User: The target is a putative glutathione-dependent formaldehyde-activating (GFA) protein from Rhodobacterales.

Target sequence: MERTGHCLCEATHYTVTTDAKFGIRCYCGDCRRLSGAGSVAQFAFPAATVTIEGPLKHHFGTADSGNALNFGFCGDCGSPIMKTTTRAEGLIFIYAGSMENTDGLPPLRPVFEEQRPPWDVPLAT

Starting minibinder: QKYFKDMSKKERLAFMEMNMNYILALAMGGDPPEPESDDEEGIEELRAMPFIEFIDEYLELKNQ

This is the structural model for those sequences.
Amino acid sequence: MERTGHCLCEATHYTVTTDAKFGIRCYCGDCRRLSGAGSVAQFAFPAATVTIEGPLKHHFGTADSGNALNFGFCGDCGSPIMKTTTRAEGLIFIYAGSMENTDGLPPLRPVFEEQRPPWDVPLAT
Amino acid sequence: QKYFKDMSKKERLAFMEMNMNYILALAMGGDPPEPESDDEEGIEELRAMPFIEFIDEYLELKNQ
Repeated sequence: MERTGHCLCEATHYTVTTDAKFGIRCYCGDCRRLSGAGSVAQFAFPAATVTIEGPLKHHFGTADSGNALNFGFCGDCGSPIMKTTTRAEGLIFIYAGSMENTDGLPPLRPVFEEQRPPWDVPLAT
Repeated sequence: QKYFKDMSKKERLAFMEMNMNYILALAMGGDPPEPESDDEEGIEELRAMPFIEFIDEYLELKNQ
């Protein structure tokens, strides 16, 4: 299954050639600050199946655990595109809001849900 | 306490499900919650697995 996505300005775009291994909705402070939202949906793909073209700028961080984080965003418009971590080597996380077609993606599992801000009410089940 | 390597396929899947939030939190880089299990040896084995191997084994077990 092949999927595509792009940033707001369309200069950064990608193709993914496989299905997602899994999806998460992350409530951690980094994801909230990166997006400006209460949480960020992300889908994990084998890194070798993702091709990203156009301006992609990176911000690097380190978690208290020593896990190195690489946040990739469009160098022109700032849209979040991808994330990698050294703990999850071999995988690339694609920010779901950048994807063109989201049909058939796996359900999202919450991560760091205890950090959810009180103004961001969870979706109804 | 039982080592993860000594668990049956059914037991491994249940143990991975129980600790999934902890392992995901480690992979995503924040301060993880406490593990859901008091099985320290089993938790250490899960933590020592390369994350992509953990996910691949989980998906294989779940799809059987």

All structures and binding effects discussed here are computed predictions, not measurements.

For the first round, if I introduce D56L, does predicted binding go down?

Expert: Yes, it drops. Asp56, on the binder's third helix, forms a salt bridge with the target's Lys21. Leucine has no charge to pair with that lysine and finds no lasting contact of its own, which probably explains the decline. The starting design remains the incumbent.

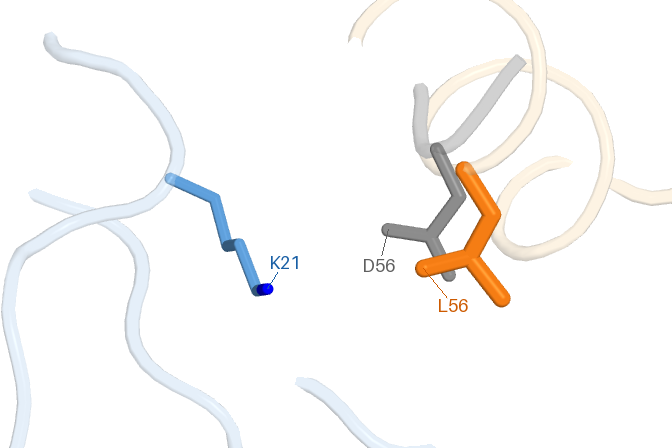
D56L beside target Lys21, with the old side chain in gray, the new one in orange and target residues in blue. Only one of the repeated predictions is pictured each time, with dashes for its possible hydrogen bonds; the text counts only contacts that most of the models share.

User: Is the M28Q version predicted to be a better binder than the incumbent?

Expert: Yes, it's the better binder in the prediction. Met28, on the binder's first helix, packs against target Ile24 and Phe93 while its backbone hydrogen-bonds to Lys83. Glutamine keeps all of this, and its side chain also hydrogen-bonds to Lys83. The site seems to suit a residue long enough to pack but polar at the tip. M28Q is carried forward in the new incumbent.

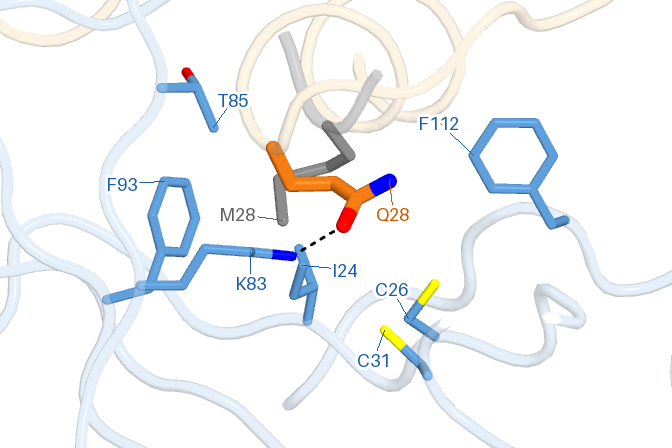
M28Q among target residues including Ile24, Lys83 and Phe93.

User: If we introduce D31E, should we expect the binder to improve?

Expert: No, expect a decline. In the incumbent, Asp31 in the loop after the first helix nestles against target Asp64 and Ser65, hydrogen-bonding to their backbone and to the serine side chain. Glutamate loses those bonds yet stays near the negative charge of Asp64. Its extra methylene probably leaves it with the repulsion and none of the compensation.

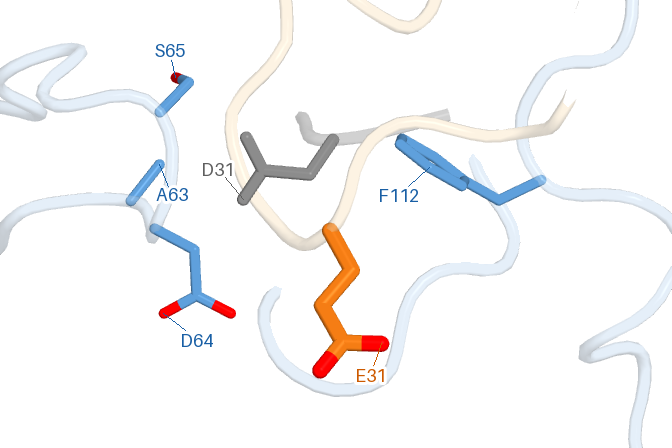
D31E with target Ala63, Asp64, Ser65 and Phe112.

User: True or false: L24D is predicted to cost the binder some of its binding to the target.

Expert: True, and the predicted loss is large. Leu24, on the binder's first helix, rests against target Phe22, Ile24 and Arg109. The aspartate variant cannot be placed on the target with confidence, so its contacts are uncertain. A likely reason is that a short, charged side chain is costly to bury against a mostly hydrophobic patch, even with an arginine nearby.

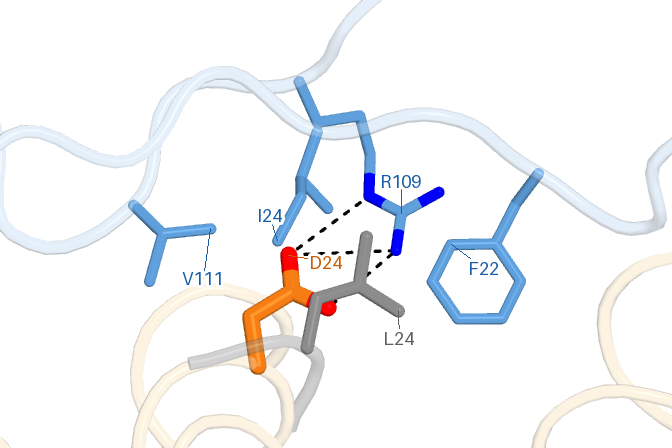
L24D with target Phe22, Ile24, Arg109 and Val111.

User: Would the R47P variant be expected to bind less well than the incumbent?

Expert: Yes, far less well in the model. Arg47, on the binder's second helix, makes a backbone hydrogen bond with target Arg87, and proline holds no stable contact. Arg87 instead pairs with the binder's Gly30 and Asp31, suggesting a shifted pose. Proline has a rigid ring and no amide hydrogen, so it may distort the helix that presents this stretch of backbone.

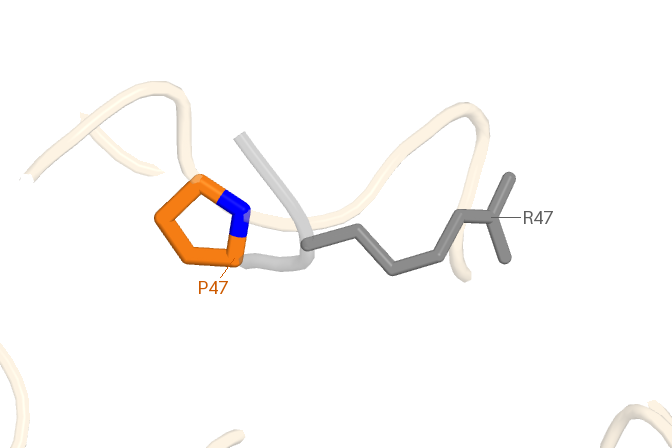
R47P, with the old binder overlaid on the new pose and no target residue near enough to draw.

User: So if I introduce A27R, does computed binding go down?

Expert: Yes, it drops sharply. Ala27, on the binder's first helix, hydrogen-bonds through its backbone to target Thr85. Arginine gives that up to lie against target Arg87 and bond to its backbone, and the binder's Gln28 loses its backbone bond to Lys83. A small residue probably lets the end of this helix settle close to the target.

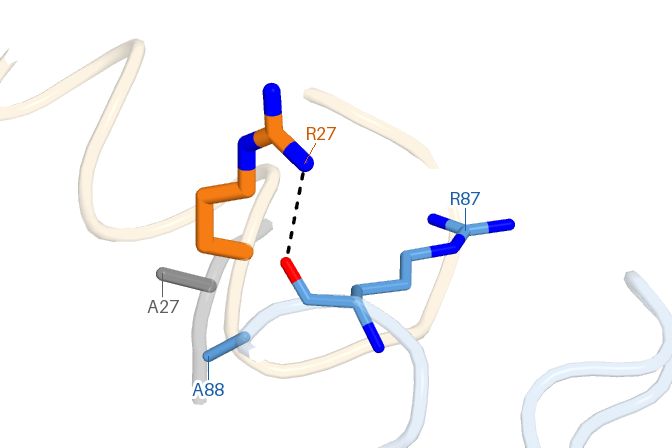
A27R next to target Arg87 and Ala88.

User: Does the G29A version come out as a better binder than the incumbent?

Expert: No, it's predicted to be a poorer binder. Gly29, just past the binder's first helix, only grazes target Ala63, Leu69 and Thr85. Alanine packs against target Asp30 and Leu69, but neighboring binder residue Gln28 loses its Phe93 packing and its backbone bond to Lys83. Even a methyl group seems enough to unseat this turn.

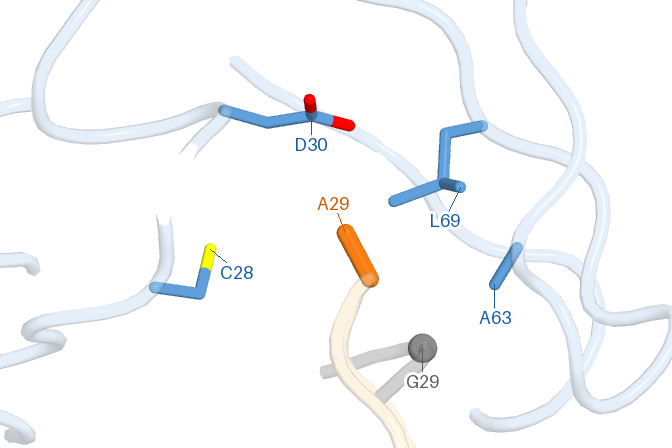
G29A near target Asp30, Ala63 and Leu69, with the old binder overlaid on the new pose.

User: If we introduce I55G, should we expect an improvement?

Expert: No, expect weaker binding. Ile55, on the binder's third helix, packs against target Lys21 and Phe22, whereas glycine merely brushes Lys21. Removing the side chain presumably uncovers the aromatic ring, and glycine also tends to destabilize helices.

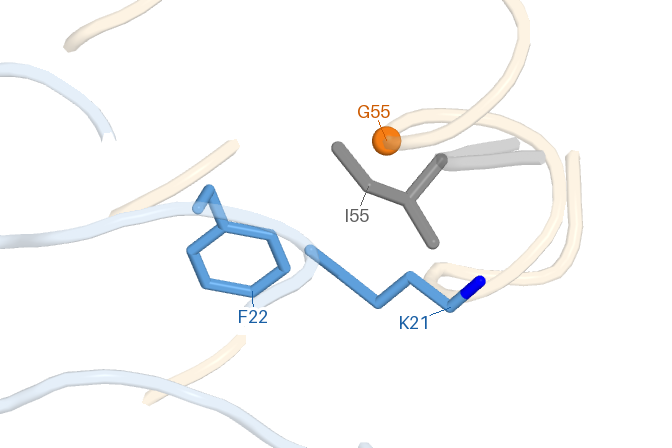
I55G opposite target Lys21 and Phe22.

User: True or false: G29S would cost the binder some predicted binding.

Expert: True, binding is lost in the prediction. Where the loop glycine makes only glancing contact, serine packs against target Asp30 and Leu69 and hydrogen-bonds to Asp30. However, binder Leu24 comes away from target Ile24, and binder Ala25 from Val111. Together with alanine, this suggests that the turn needs glycine's small size or backbone freedom more than added contacts.

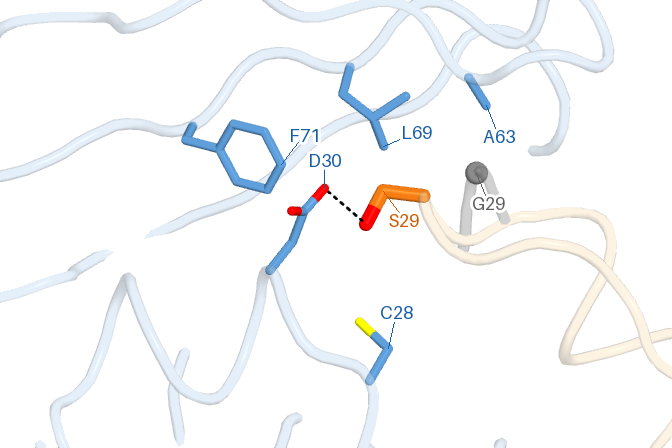
G29S near target Asp30, Ala63 and Leu69, with the old binder overlaid on the new pose.

User: Would the A25E variant be predicted to bind less well than the incumbent?

Expert: No, it should bind about as well. Ala25, on the binder's first helix, touches target Val111 and Phe112. Glutamate keeps that packing and adds a hydrogen bond to the Phe112 backbone, but brings its charge close to target Glu114. The bond and the repulsion may cancel, and the incumbent keeps alanine.

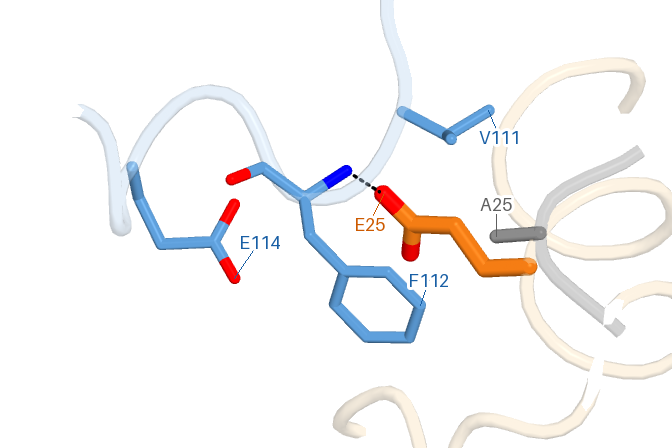
A25E with target Val111, Phe112 and Glu114.

User: If I introduce D31Q, does modelled binding go down?

Expert: Yes, it falls. Glutamine removes the charge clash between the binder's loop and target Asp64, but it also gives up the hydrogen bonds to Asp64 and Ser65, leaving only a faint touch on Phe112. In this incumbent, the short aspartate's bonds appear to be worth more than the repulsion costs.

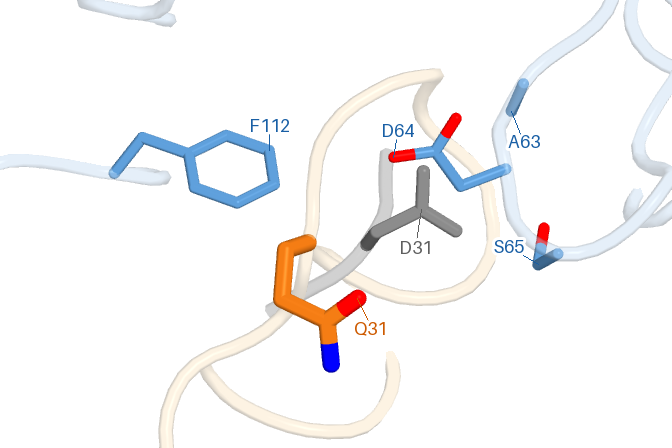
D31Q with target Ala63, Asp64, Ser65 and Phe112.

User: Is the A25L version a better binder than the incumbent, according to the predictions?

Expert: No, it's predicted to be poorer. Leucine meets the same target residues as alanine, Val111 and Phe112, while binder Leu24 loses its packing on target Ile24 and binder Gln28 its backbone bond to Lys83. Size alone is an unlikely cause, since glutamate is tolerated. Leucine's branched shape may nudge the first helix without offering a hydrogen bond in return.

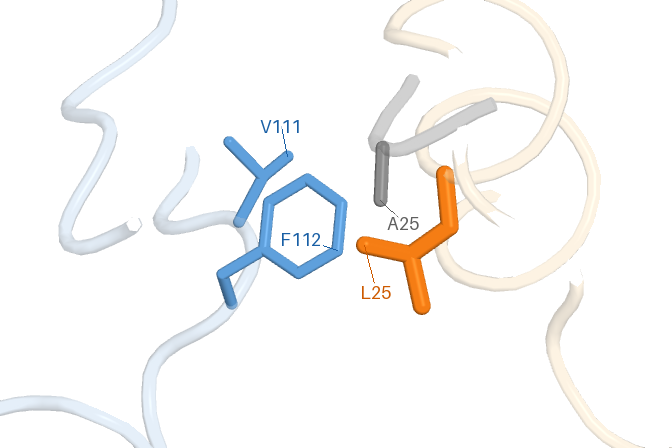
A25L against target Val111 and Phe112.

User: If we introduce F51K, should we expect the binder to improve?

Expert: No, a decline is expected. Phe51, on the binder's third helix, sits against a hydrophobic patch formed by target Phe22, Ala88 and Leu91. Lysine abandons it and only skims target Arg87, and binder Arg47 loses its backbone bond to that arginine. A positive charge is probably a poor match for a nonpolar surface with a positive neighbor.

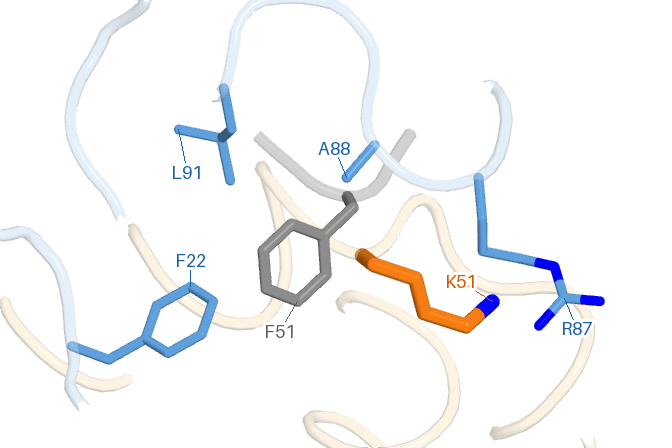
F51K with target Phe22, Arg87, Ala88 and Leu91.

User: True or false: F51I is expected to cost the binder some binding.

Expert: False; it gains predicted binding. Isoleucine keeps phenylalanine's contacts with target Phe22, Ala88 and Leu91 and also packs against Arg87, so its compact shape may fit the patch better. The binder's loop adjusts too: Gly29 gains a backbone bond to target Ser65 and Pro33 meets Glu114, while Asp31 moves away from Asp64. The incumbent now carries M28Q + F51I.

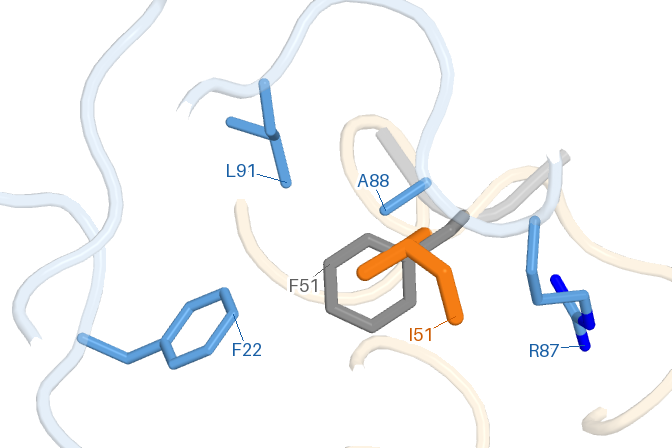
F51I with target Phe22, Arg87, Ala88 and Leu91.

User: Would the I51L variant be expected to bind less well than the incumbent?

Expert: Yes, the prediction is weaker. Leucine still reaches target Phe22, Ala88 and Leu91 but misses Arg87, and the backbone bonds from binder Gln28 to Lys83 and from binder Gly29 to Ser65 disappear. The two side chains are isomers, so isoleucine's branch near the backbone probably matters as well as its hydrophobicity.

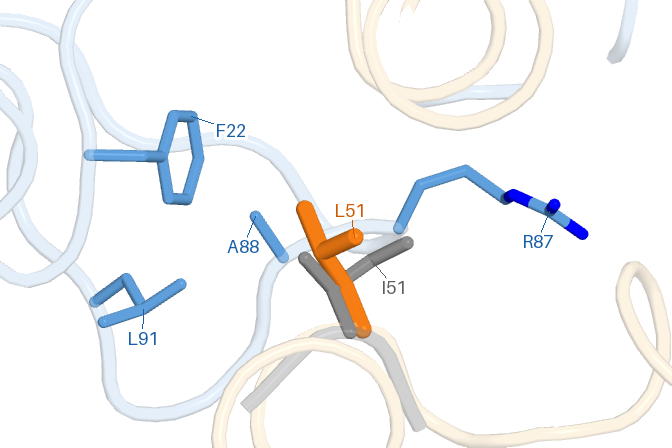
I51L with target Phe22, Arg87, Ala88 and Leu91.

User: If I introduce D31E into the current incumbent, does predicted binding go down?

Expert: No, it holds steady. The binder's Asp31 now only grazes target Phe112, and glutamate packs against Ser65 without noticeable benefit. The earlier penalty probably came from breaking hydrogen bonds that this incumbent no longer has, a reminder that an edit's effect depends on its background. Aspartate stays.

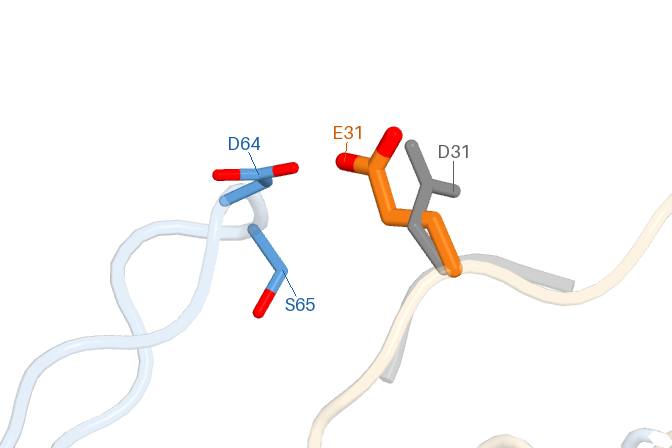
D31E near target Asp64 and Ser65.

User: Is the I52V version computed to be a better binder than the incumbent?

Expert: No, it's computed to be poorer. Both side chains at this third-helix position pack against target Leu91, so the local contacts do not explain the drop. Farther away, binder Ala27 and Gly29 lose their backbone bonds to target Thr85 and Ser65, hinting that the smaller valine alters how the binder sits.

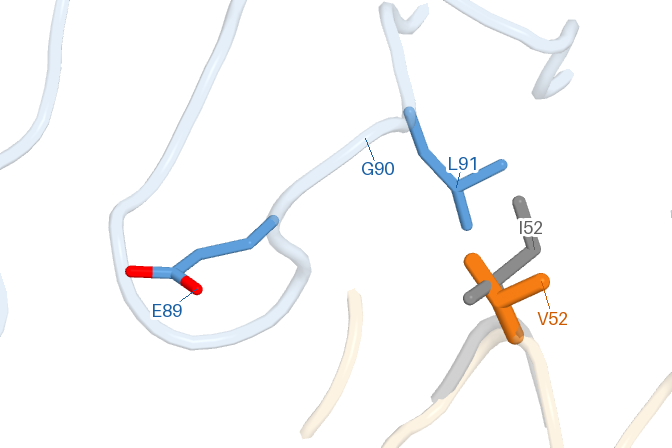
I52V beside target Glu89, Gly90 and Leu91.

User: If we introduce R47K, should we expect the binder to improve?

Expert: No, expect no meaningful change. Lysine keeps the second helix's backbone hydrogen bond to target Arg87, and nothing else shifts. Set against proline, this suggests that the position needs an undistorted backbone more than arginine in particular. The incumbent keeps Arg47.

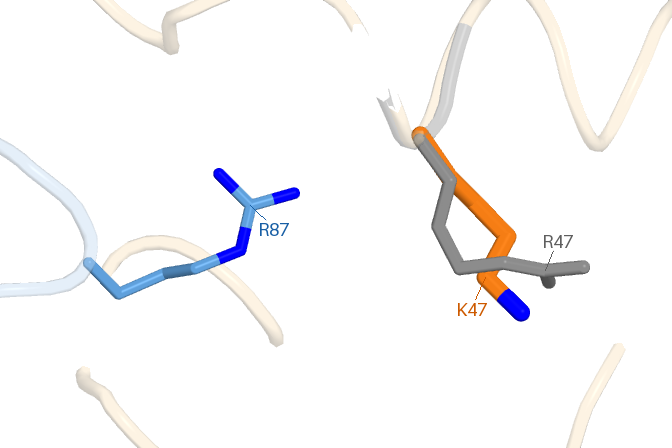
R47K beside target Arg87.

User: True or false: I55R would cost the binder some of its computed binding.

Expert: True, and the computed loss is large. Arginine still touches target Phe22, but trades isoleucine's packing on Lys21 for a hydrogen bond to that residue's backbone. Binder Ala27 and Gly29 also lose their backbone bonds to Thr85 and Ser65. A long, positive side chain beside a lysine seems even less suitable than glycine's empty space.

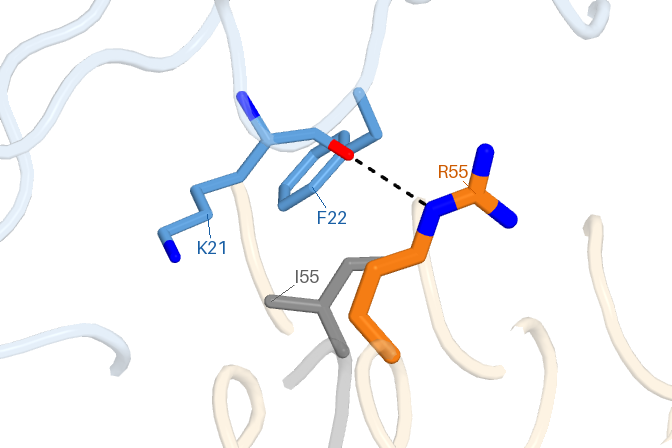
I55R opposite target Lys21 and Phe22.

User: Which design is best overall, and what does this target want from a binder?

Expert: The best is the incumbent with M28Q + F51I, which has a confidently modelled interface and is predicted to bind far better than the starting design.

Final sequence: QKYFKDMSKKERLAFMEMNMNYILALAQGGDPPEPESDDEEGIEELRAMPIIEFIDEYLELKNQ

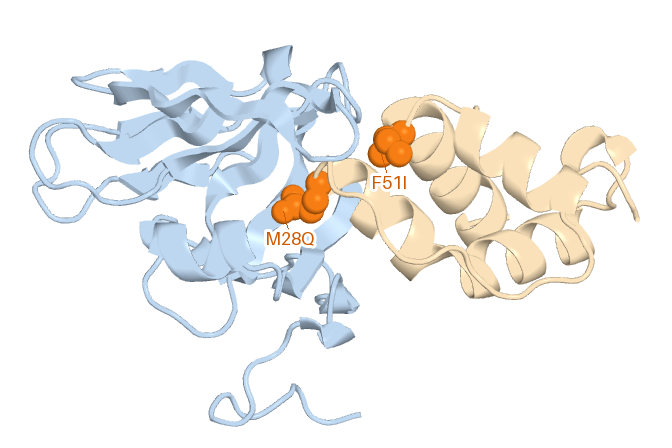
The final complex, with the target in pale blue, the binder in pale orange and the side chains changed from the start as orange spheres.

The predictions favor hydrophobic side chains around target Phe22: leucine at binder position 24 and isoleucine at 51 and 55, with another isoleucine at 52 against target Leu91. Shape appears to matter, since isoleucine at 51 outperforms both phenylalanine and leucine.

They also favor well-placed polar groups. Binder Gln28 packs against target Ile24 and Cys26 in the final model while hydrogen-bonding to Gln42 and Lys83, and binder Asp56 pairs with target Lys21. Alanine at 27 and glycine at 29 seem to let the binder's backbone reach target Thr85 and Ser65. There is some latitude at binder position 25 for glutamate, at 47 for lysine and, in the final background, at 31 for glutamate.

The predictions argue against the charged replacements tried at 24, 51 and 55, arginine at 27, even a small side chain at 29, leucine at 25 or 56, smaller residues at 52 or 55, and proline at 47.